Design review of a minibinder against Arthrobacter acylphosphatase

The target is an acylphosphatase from Arthrobacter, a small enzyme that hydrolyzes acyl phosphates. None of the binders described here has been made or tested; their structures and the effects on binding are all computed predictions.

Target sequence: MNSPQSPSGSARDQIRVTARVSGLVQGVGFRYRVMRQALKLGLTGTVINQADGSVAITAEGLPSALDGLMEWVRSPSAPGAVENVEERHSPATGEFNGFDAG

Starting binder, 78 residues: MKLKYTKADRRFIRRLTRFLRRLAREAGEDPDEFDYEDADDALFLTESLARRAGNERALRELERIMEEYERELAREKQ

The two are predicted to dock like this:
Amino acid sequence: MNSPQSPSGSARDQIRVTARVSGLVQGVGFRYRVMRQALKLGLTGTVINQADGSVAITAEGLPSALDGLMEWVRSPSAPGAVENVEERHSPATGEFNGFDAG
Amino acid sequence: MKLKYTKADRRFIRRLTRFLRRLAREAGEDPDEFDYEDADDALFLTESLARRAGNERALRELERIMEEYERELAREKQ
């Protein structure tokens, strides 16, 4: 049904998602919930407010975990009002120790 | 035109503010010294206060507050 996933799985199997989330997404609990979701999914990276009102997410981990995070971000349950998500994938660098908000 | 807070957003902010003020008083801190206008900051602070006190009940209540907000948002966006 599903395989156990380890946060410390092979770095060669990990990817990076870089996303920019626009809408009413600052000051509404969005960064906090992204961080909580990411930690629960075993992801590392950052979620950072941008000067233009958007939020930038950089997350690394297993593809299935990243799919889960991005599905939640686009869901009606995400705090505030997400209007658009620009998403790009690249190989993981392994540079993050945990998941931080800024 | 800026986006406006919905009824769900306002209810969430009120619940979170009331909860954080209670936890601050229980921790011996002055609740009037905190800035409650940014819900992310309030959430981070609430979790920190609860964890420092080992207050598992407070952590469960925080999760319940978030879950209710998310359910209300889902209803409003459909």

The site centers on the target's loop from Q26 to G29 and the following helix, which carries F30, R31, Y32, R33, M35 and R36. A second target loop runs from S75 to G80, and L24, N49 and A101 complete the surface. In the starting model, the binder's second helix meets the first loop and the target helix, while its third helix reaches the second loop. Each design below is made from, and compared with, the best design so far.

The first swap is L43V, in the binder's second helix, where leucine rests against the target's G29 and Y32. The binder ends up with about the same predicted binding, and L43 stays. Valine keeps Y32 but loses G29. The binder's D40 trades its hydrogen bonds to the backbone of target R31 and Y32 for a salt bridge with R31, and binder E47 loses its salt bridge to target R36. The interface seems able to absorb a shorter hydrophobic side chain here.

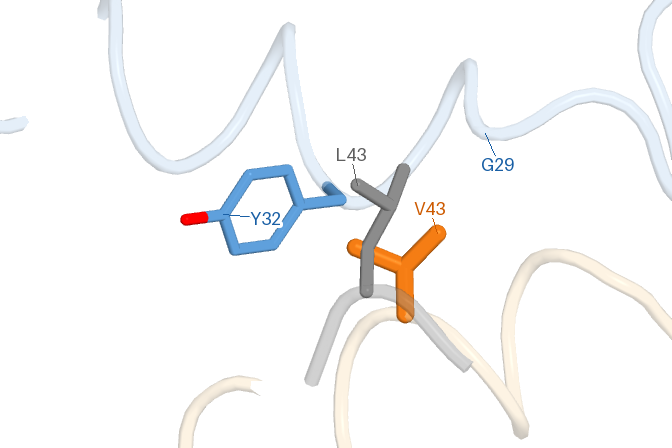
L43V beside target G29 and Y32, with the old side chain in gray, the new one in orange and target residues in blue. Dashes in these pictures mark polar contacts in a single prediction; the description keeps to bonds found in a majority of the models.

The next design combines E37N, D40Y and M66Q. Binder E37, in a loop, has no lasting target contact, and M66, in the third helix, touches target R33. D40, in the second helix, hydrogen-bonds to the target backbone at G27 and from G29 through Y32. The computed verdict is strongly destabilizing for binding, and the swaps are dropped. The model finds no reliable placement for this binder. Losing the aspartate's hydrogen bonds is a plausible cause, but this design cannot separate the three swaps.

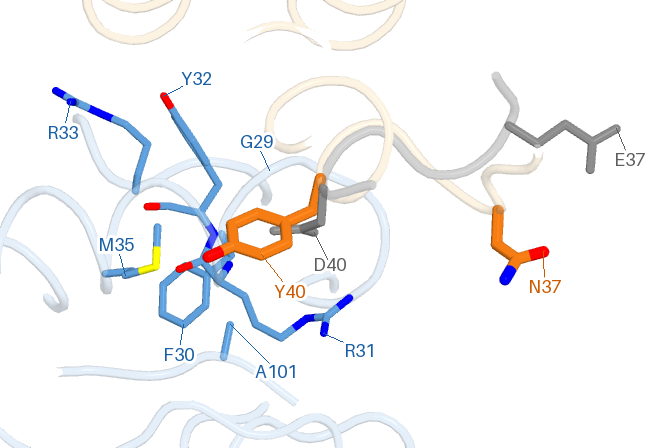
D40Y and E37N, laid onto the earlier design's pose, with target G29 through R33, M35 and A101.

L73I changes a third-helix leucine that lies against the target's P79. With this swap, predicted binding comes out stronger than for the best design so far, and it is carried forward. Isoleucine touches the same proline. Its different branching may fit the ring better, but the contacts do not explain the gain.

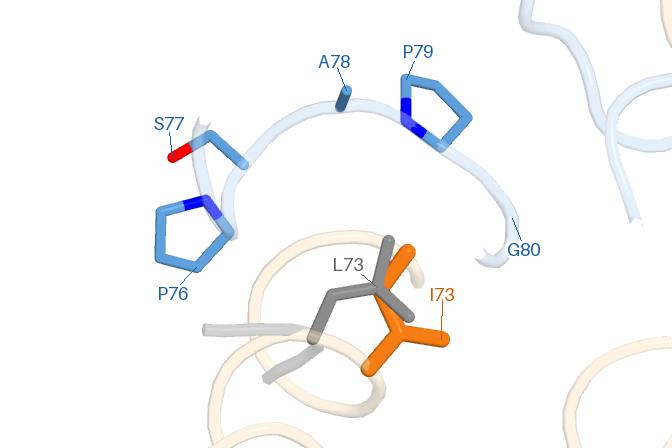
L73I beside the target loop from P76 to G80.

One position along, A74I replaces an alanine that touches the target's P76. It would seem that this leaves predicted affinity much higher, and I74 joins I73 in the best design so far. Isoleucine reaches both P76 and S77, and the larger hydrophobic group probably covers this loop more fully. Other contacts rearrange as well. Binder E70 gives up its salt bridge with target R33 for a hydrogen bond to S77, binder M66 moves from R33 to Y32, and binder E63 replaces E47 as the partner of target R36. Some of the gain may come from these shifts.

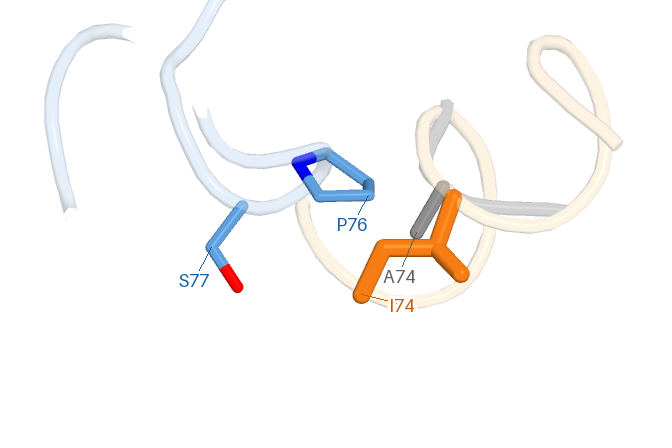
A74I with target P76 and S77.

F44W enlarges a second-helix ring that sits against the target's Y32, M35 and A101. For the modelled complex this is an affinity-neutral change, so F44 stays. Tryptophan keeps those neighbors and adds target R31. There appears to be room for a bigger aromatic group, with little reward for it.

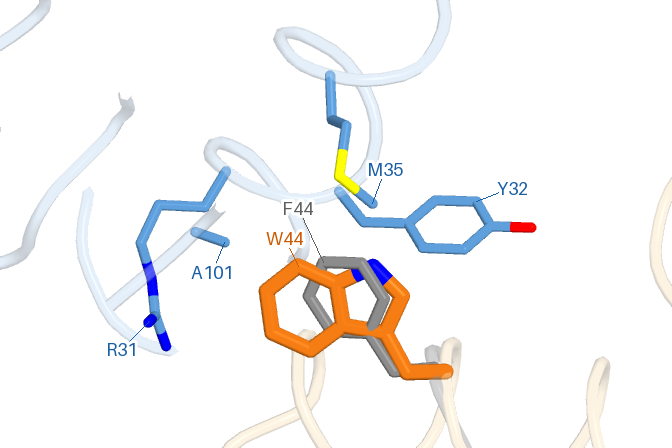
F44W among target R31, Y32, M35 and A101.

In the first helix, I13K replaces an isoleucine that only grazes the target's G27. The binder is expected to end up binding about as well as before, and the swap is not kept. Lysine forms a hydrogen bond to the G27 backbone. Such a bond may barely repay the cost of fixing a flexible side chain and taking it partly out of water.

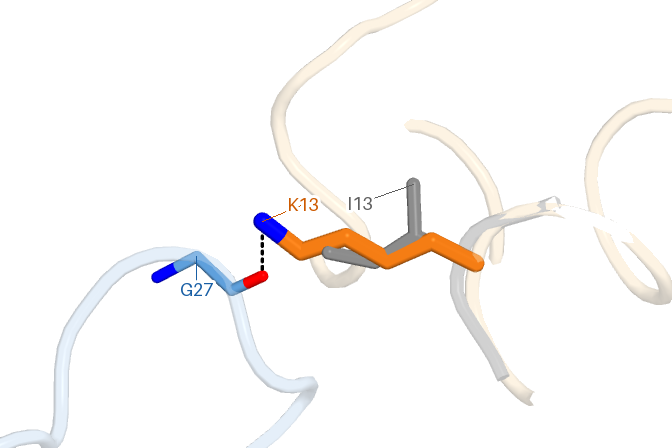
I13K near target G27.

Another design joins D9T, M66L and I73L, which restores the original leucine. In the first helix, binder D9 touches target V28; in the third, M66 touches target Y32 and I73 touches target P79. The predicted verdict is stabilizing for binding, and all three swaps are carried forward alongside I74. Each new residue keeps its predecessor's partner. Elsewhere, binder D40 gains hydrogen bonds to the backbone of target G27 and V28, binder Y69 gains one to the V28 backbone, and I74 loses touch with target S77. Closer seating on the first loop may explain the gain, though no single swap can take the credit. Isoleucine at position 73 is evidently not required for this improvement.

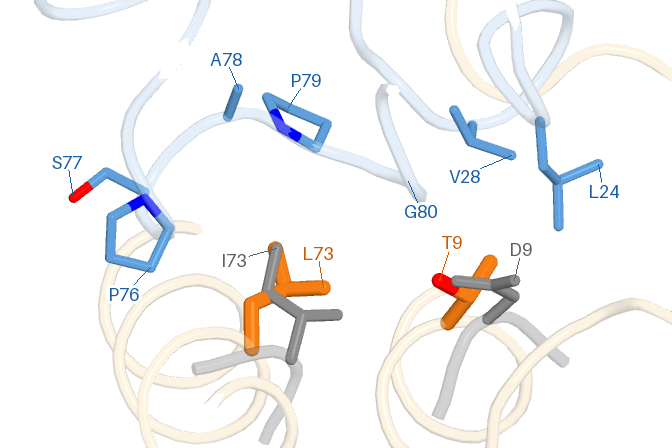
I73L and D9T with target L24, V28 and the loop from P76 to G80.

Y5A removes a ring in the binder's N-terminal loop that leans on the target's V28. With alanine there, computed binding comes out about equal to the best design so far, which keeps Y5. Alanine makes no persistent contact. The tyrosine probably contributes little, perhaps because binder T9 and A39 also cover V28.

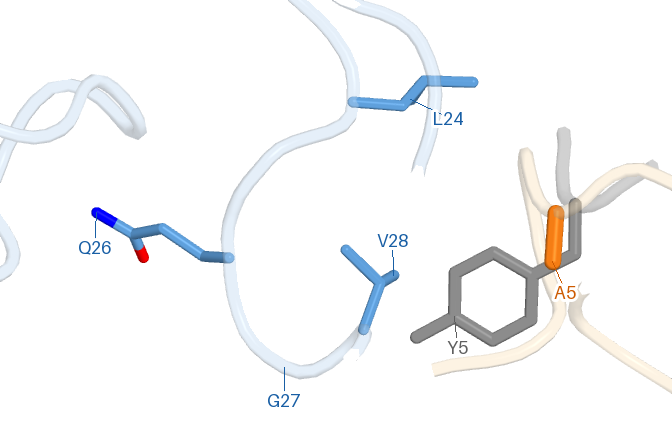
Y5A with target L24, Q26, G27 and V28.

F44Y, E47L and K77Q come together. In the second helix, F44 contacts the target's Y32, M35 and A101, and E47 hydrogen-bonds to Y32. In the third, K77 lies against target P76 and hydrogen-bonds to the backbone of P76, A78 and G80. These swaps would seem to leave predicted affinity far lower, and none is kept. Y44 has no stable contact, while L47 and Q77 still touch Y32 and P76, respectively, but without the hydrogen bonds. Binder D40 and Y69 lose their bonds to target V28, and D40 picks up a salt bridge with target R31 as binder D41 loses one. Lysine's charged tip probably suits a cluster of backbone carbonyls better than glutamine does, but any of the three swaps could drive the loss.

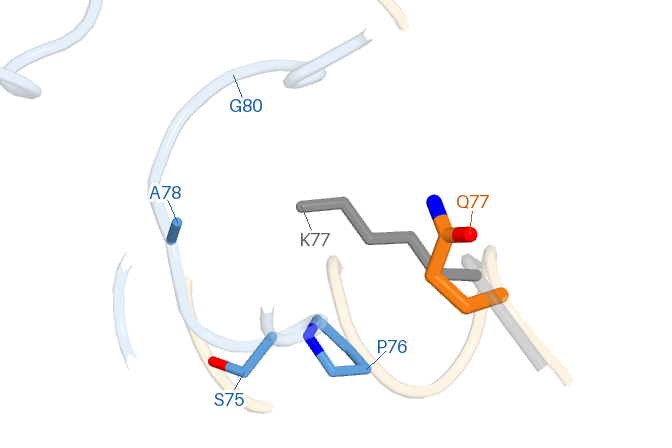
K77Q with target S75, P76, A78 and G80.

L49I alters a second-helix residue with no regular contact with the target. In the modelled complex the change is affinity-neutral, and L49 stays. Isoleucine does not engage the target either, as might be expected of a conservative swap outside the interface.

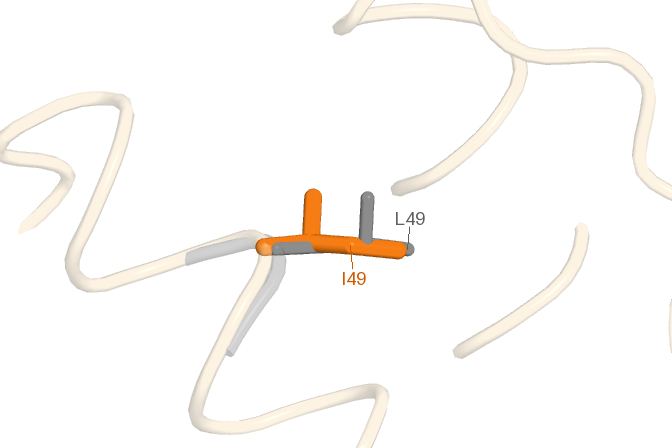
L49I, with no target residue close enough to draw.

D38H replaces an aspartate, in the loop just before the second helix, that forms a salt bridge with the target's R31. The binder ends up binding worse in the prediction, so D38 stays. Histidine touches target G27 and makes no salt bridge. A mostly neutral ring is probably a poor substitute for a negative charge beside this arginine.

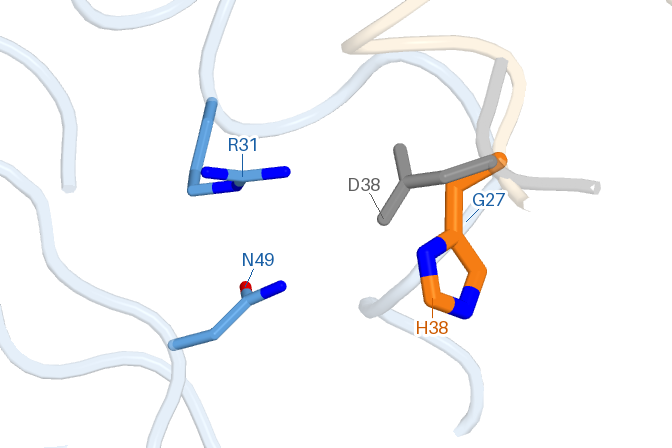
D38H with target G27, R31 and N49.

R57E reverses the charge of a third-helix residue that has no settled partner on the target. The computed verdict is neutral for binding, and the swap is left behind. Glutamate finds no partner either, which suggests that negative charge away from the target's arginines adds little.

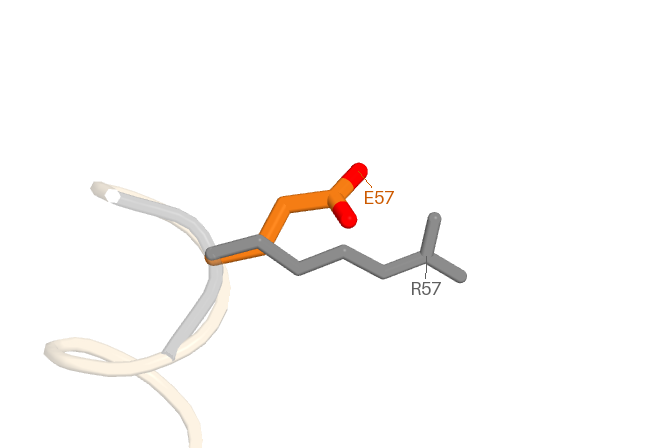
R57E, with no target residue near enough to show.

D40Y now appears alone. By this stage, the binder's aspartate hydrogen-bonds to the target backbone all along G27 to Y32 and nestles against G29 and R31. With tyrosine, predicted binding comes out far weaker than for the best design so far, and D40 stays. The ring touches target R31, Y32 and A101 but makes none of those bonds. Binder A39 also loses its backbone bond to target G27, D41 its salt bridge to R31, and F44 its contact with Y32. Backbone NH groups where a loop enters a helix often form a nest for an anion, and a bulky neutral ring probably cannot replace a carboxylate there. This swap may also be enough to explain the earlier result with E37N and M66Q.

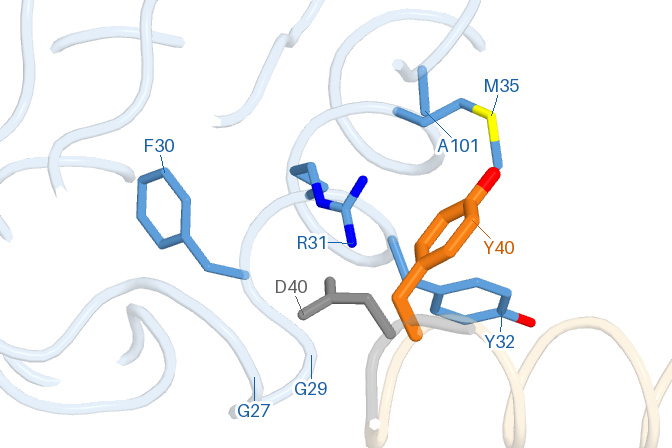
D40Y with target G27, G29 through Y32, M35 and A101.

R11K and R15K, in the first helix, are combined with R57E in the third. None of these arginines holds a contact with the target. Predicted affinity would seem to stay where it was, and the swaps are not adopted. The replacements also stay clear of the target, so these positions appear to matter little to the interface.

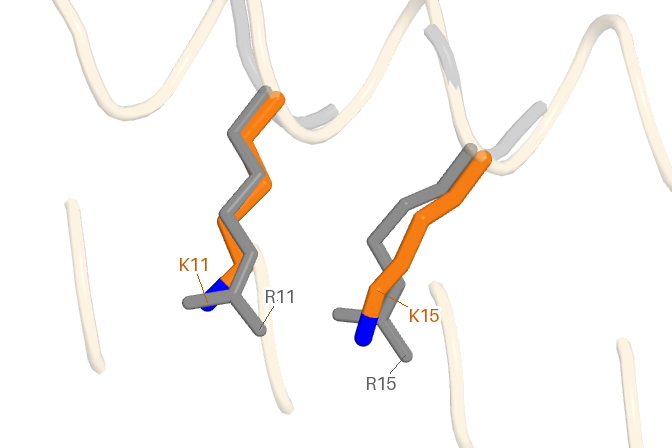
R11K and R15K, with no target residue within drawing range.

D40L puts leucine in place of the aspartate that bonds to the target backbone from G27 to Y32. For the complex, this is predicted to be a strongly affinity-reducing change, and it is dropped. No dependable bound arrangement emerges. Leucine is much nearer to aspartate in shape than tyrosine is, but it has no charge and its side chain cannot accept hydrogen bonds. Taken together, the two swaps point to loss of the carboxylate, more than added bulk, as the likely problem.

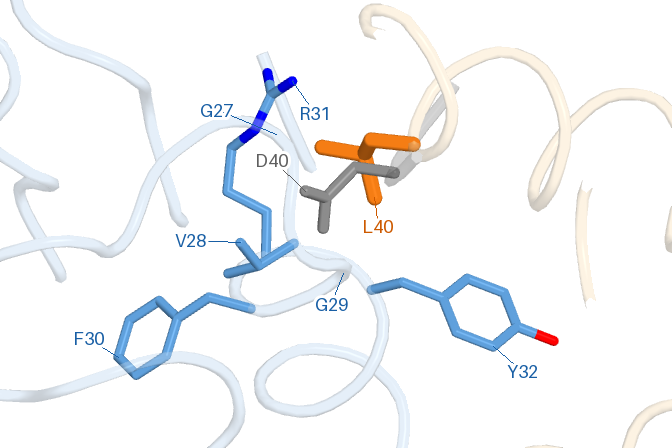
D40L with the target stretch from G27 to Y32.

R11K is then made by itself, at a first-helix position with no sustained target contact. The binder ends up with about the same predicted binding, and R11 stays. Lysine preserves the charge and likewise makes no contact, in line with the combined design that included it.

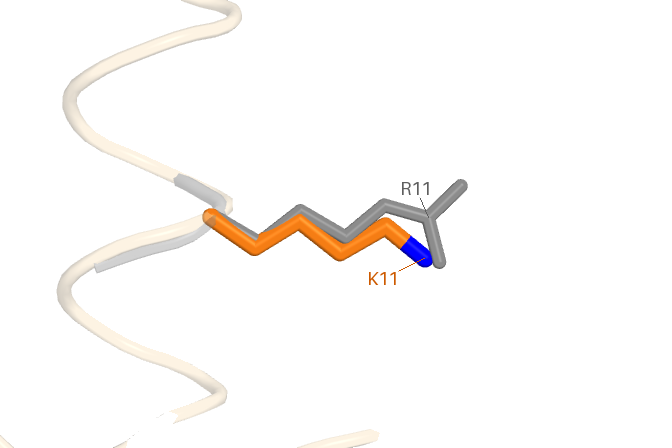
R11K, with no target residue close enough to appear.

M1S changes the binder's first residue, which sits in a loop without a consistent target contact. The predicted verdict is neutral for binding, and M1 stays. Serine gains no contact, so the tip of the chain probably plays little part.

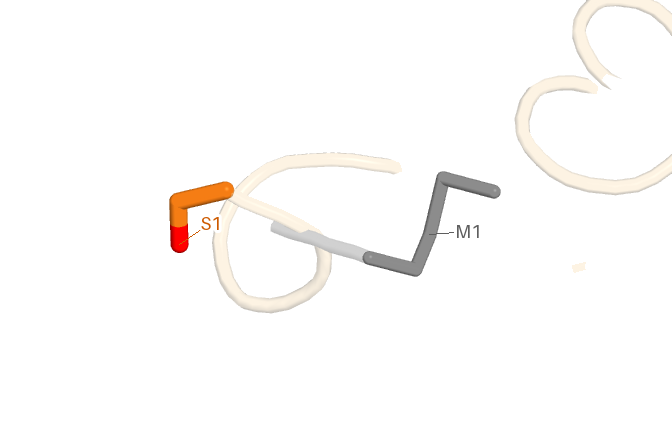
M1S, with the old binder laid onto the new pose and no target residue close enough to draw.

D38T replaces the loop aspartate that pairs with the target's R31. With threonine, computed binding comes out far weaker than for the best design so far, and D38 stays. Like histidine, threonine touches target G27 and loses the salt bridge. Here binder A39 also loses its backbone bond to G27, and binder D41 its salt bridge with R31. Both swaps suggest that the charge matters, and the wider disruption may explain why threonine costs more.

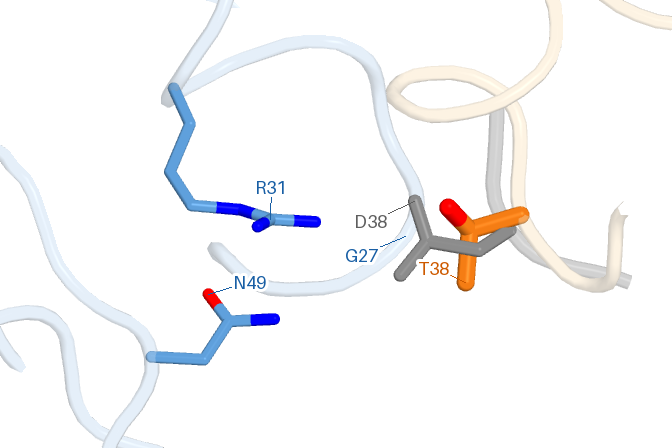
D38T with target G27, R31 and N49.

The best design overall carries D9T, M66L and A74I, with position 73 back at leucine. Its predicted binding is far better than that of the starting binder, and its interface is modelled with confidence.

Its sequence: MKLKYTKATRRFIRRLTRFLRRLAREAGEDPDEFDYEDADDALFLTESLARRAGNERALRELERILEEYERELIREKQ

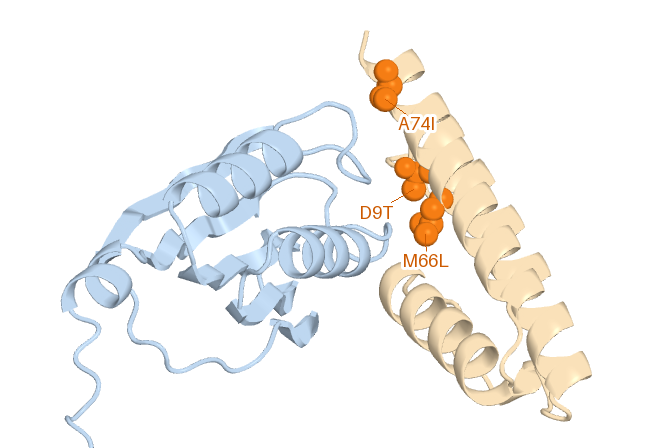
The whole final complex, with the target in pale blue, the binder in pale orange and the side chains that differ from the start as orange spheres.

Against this target, the predictions favor above all an aspartate at binder position 40, bonded to the target backbone from G27 to Y32. They also favor an aspartate at 38, which pairs with target R31 alongside binder D41, while the backbone of A39 holds target G27. Uncharged replacements at 38 and 40 are the clearest thing to avoid. At the target's second loop, they favor isoleucine over alanine at binder position 74, against P76, and leucine or isoleucine at 73, against P79.

Around target Y32, the predictions accept leucine or valine at binder position 43 and phenylalanine or tryptophan at 44. T9 and L66 are supported only as part of a group with L73. The binder's F44, E47 and K77 are best not exchanged together, since their packing and hydrogen bonds appear important, although their separate shares are unknown. The swaps tried at positions 1, 5, 11, 13, 15, 49 and 57 leave predicted binding about the same, so those positions look like the places with the most freedom.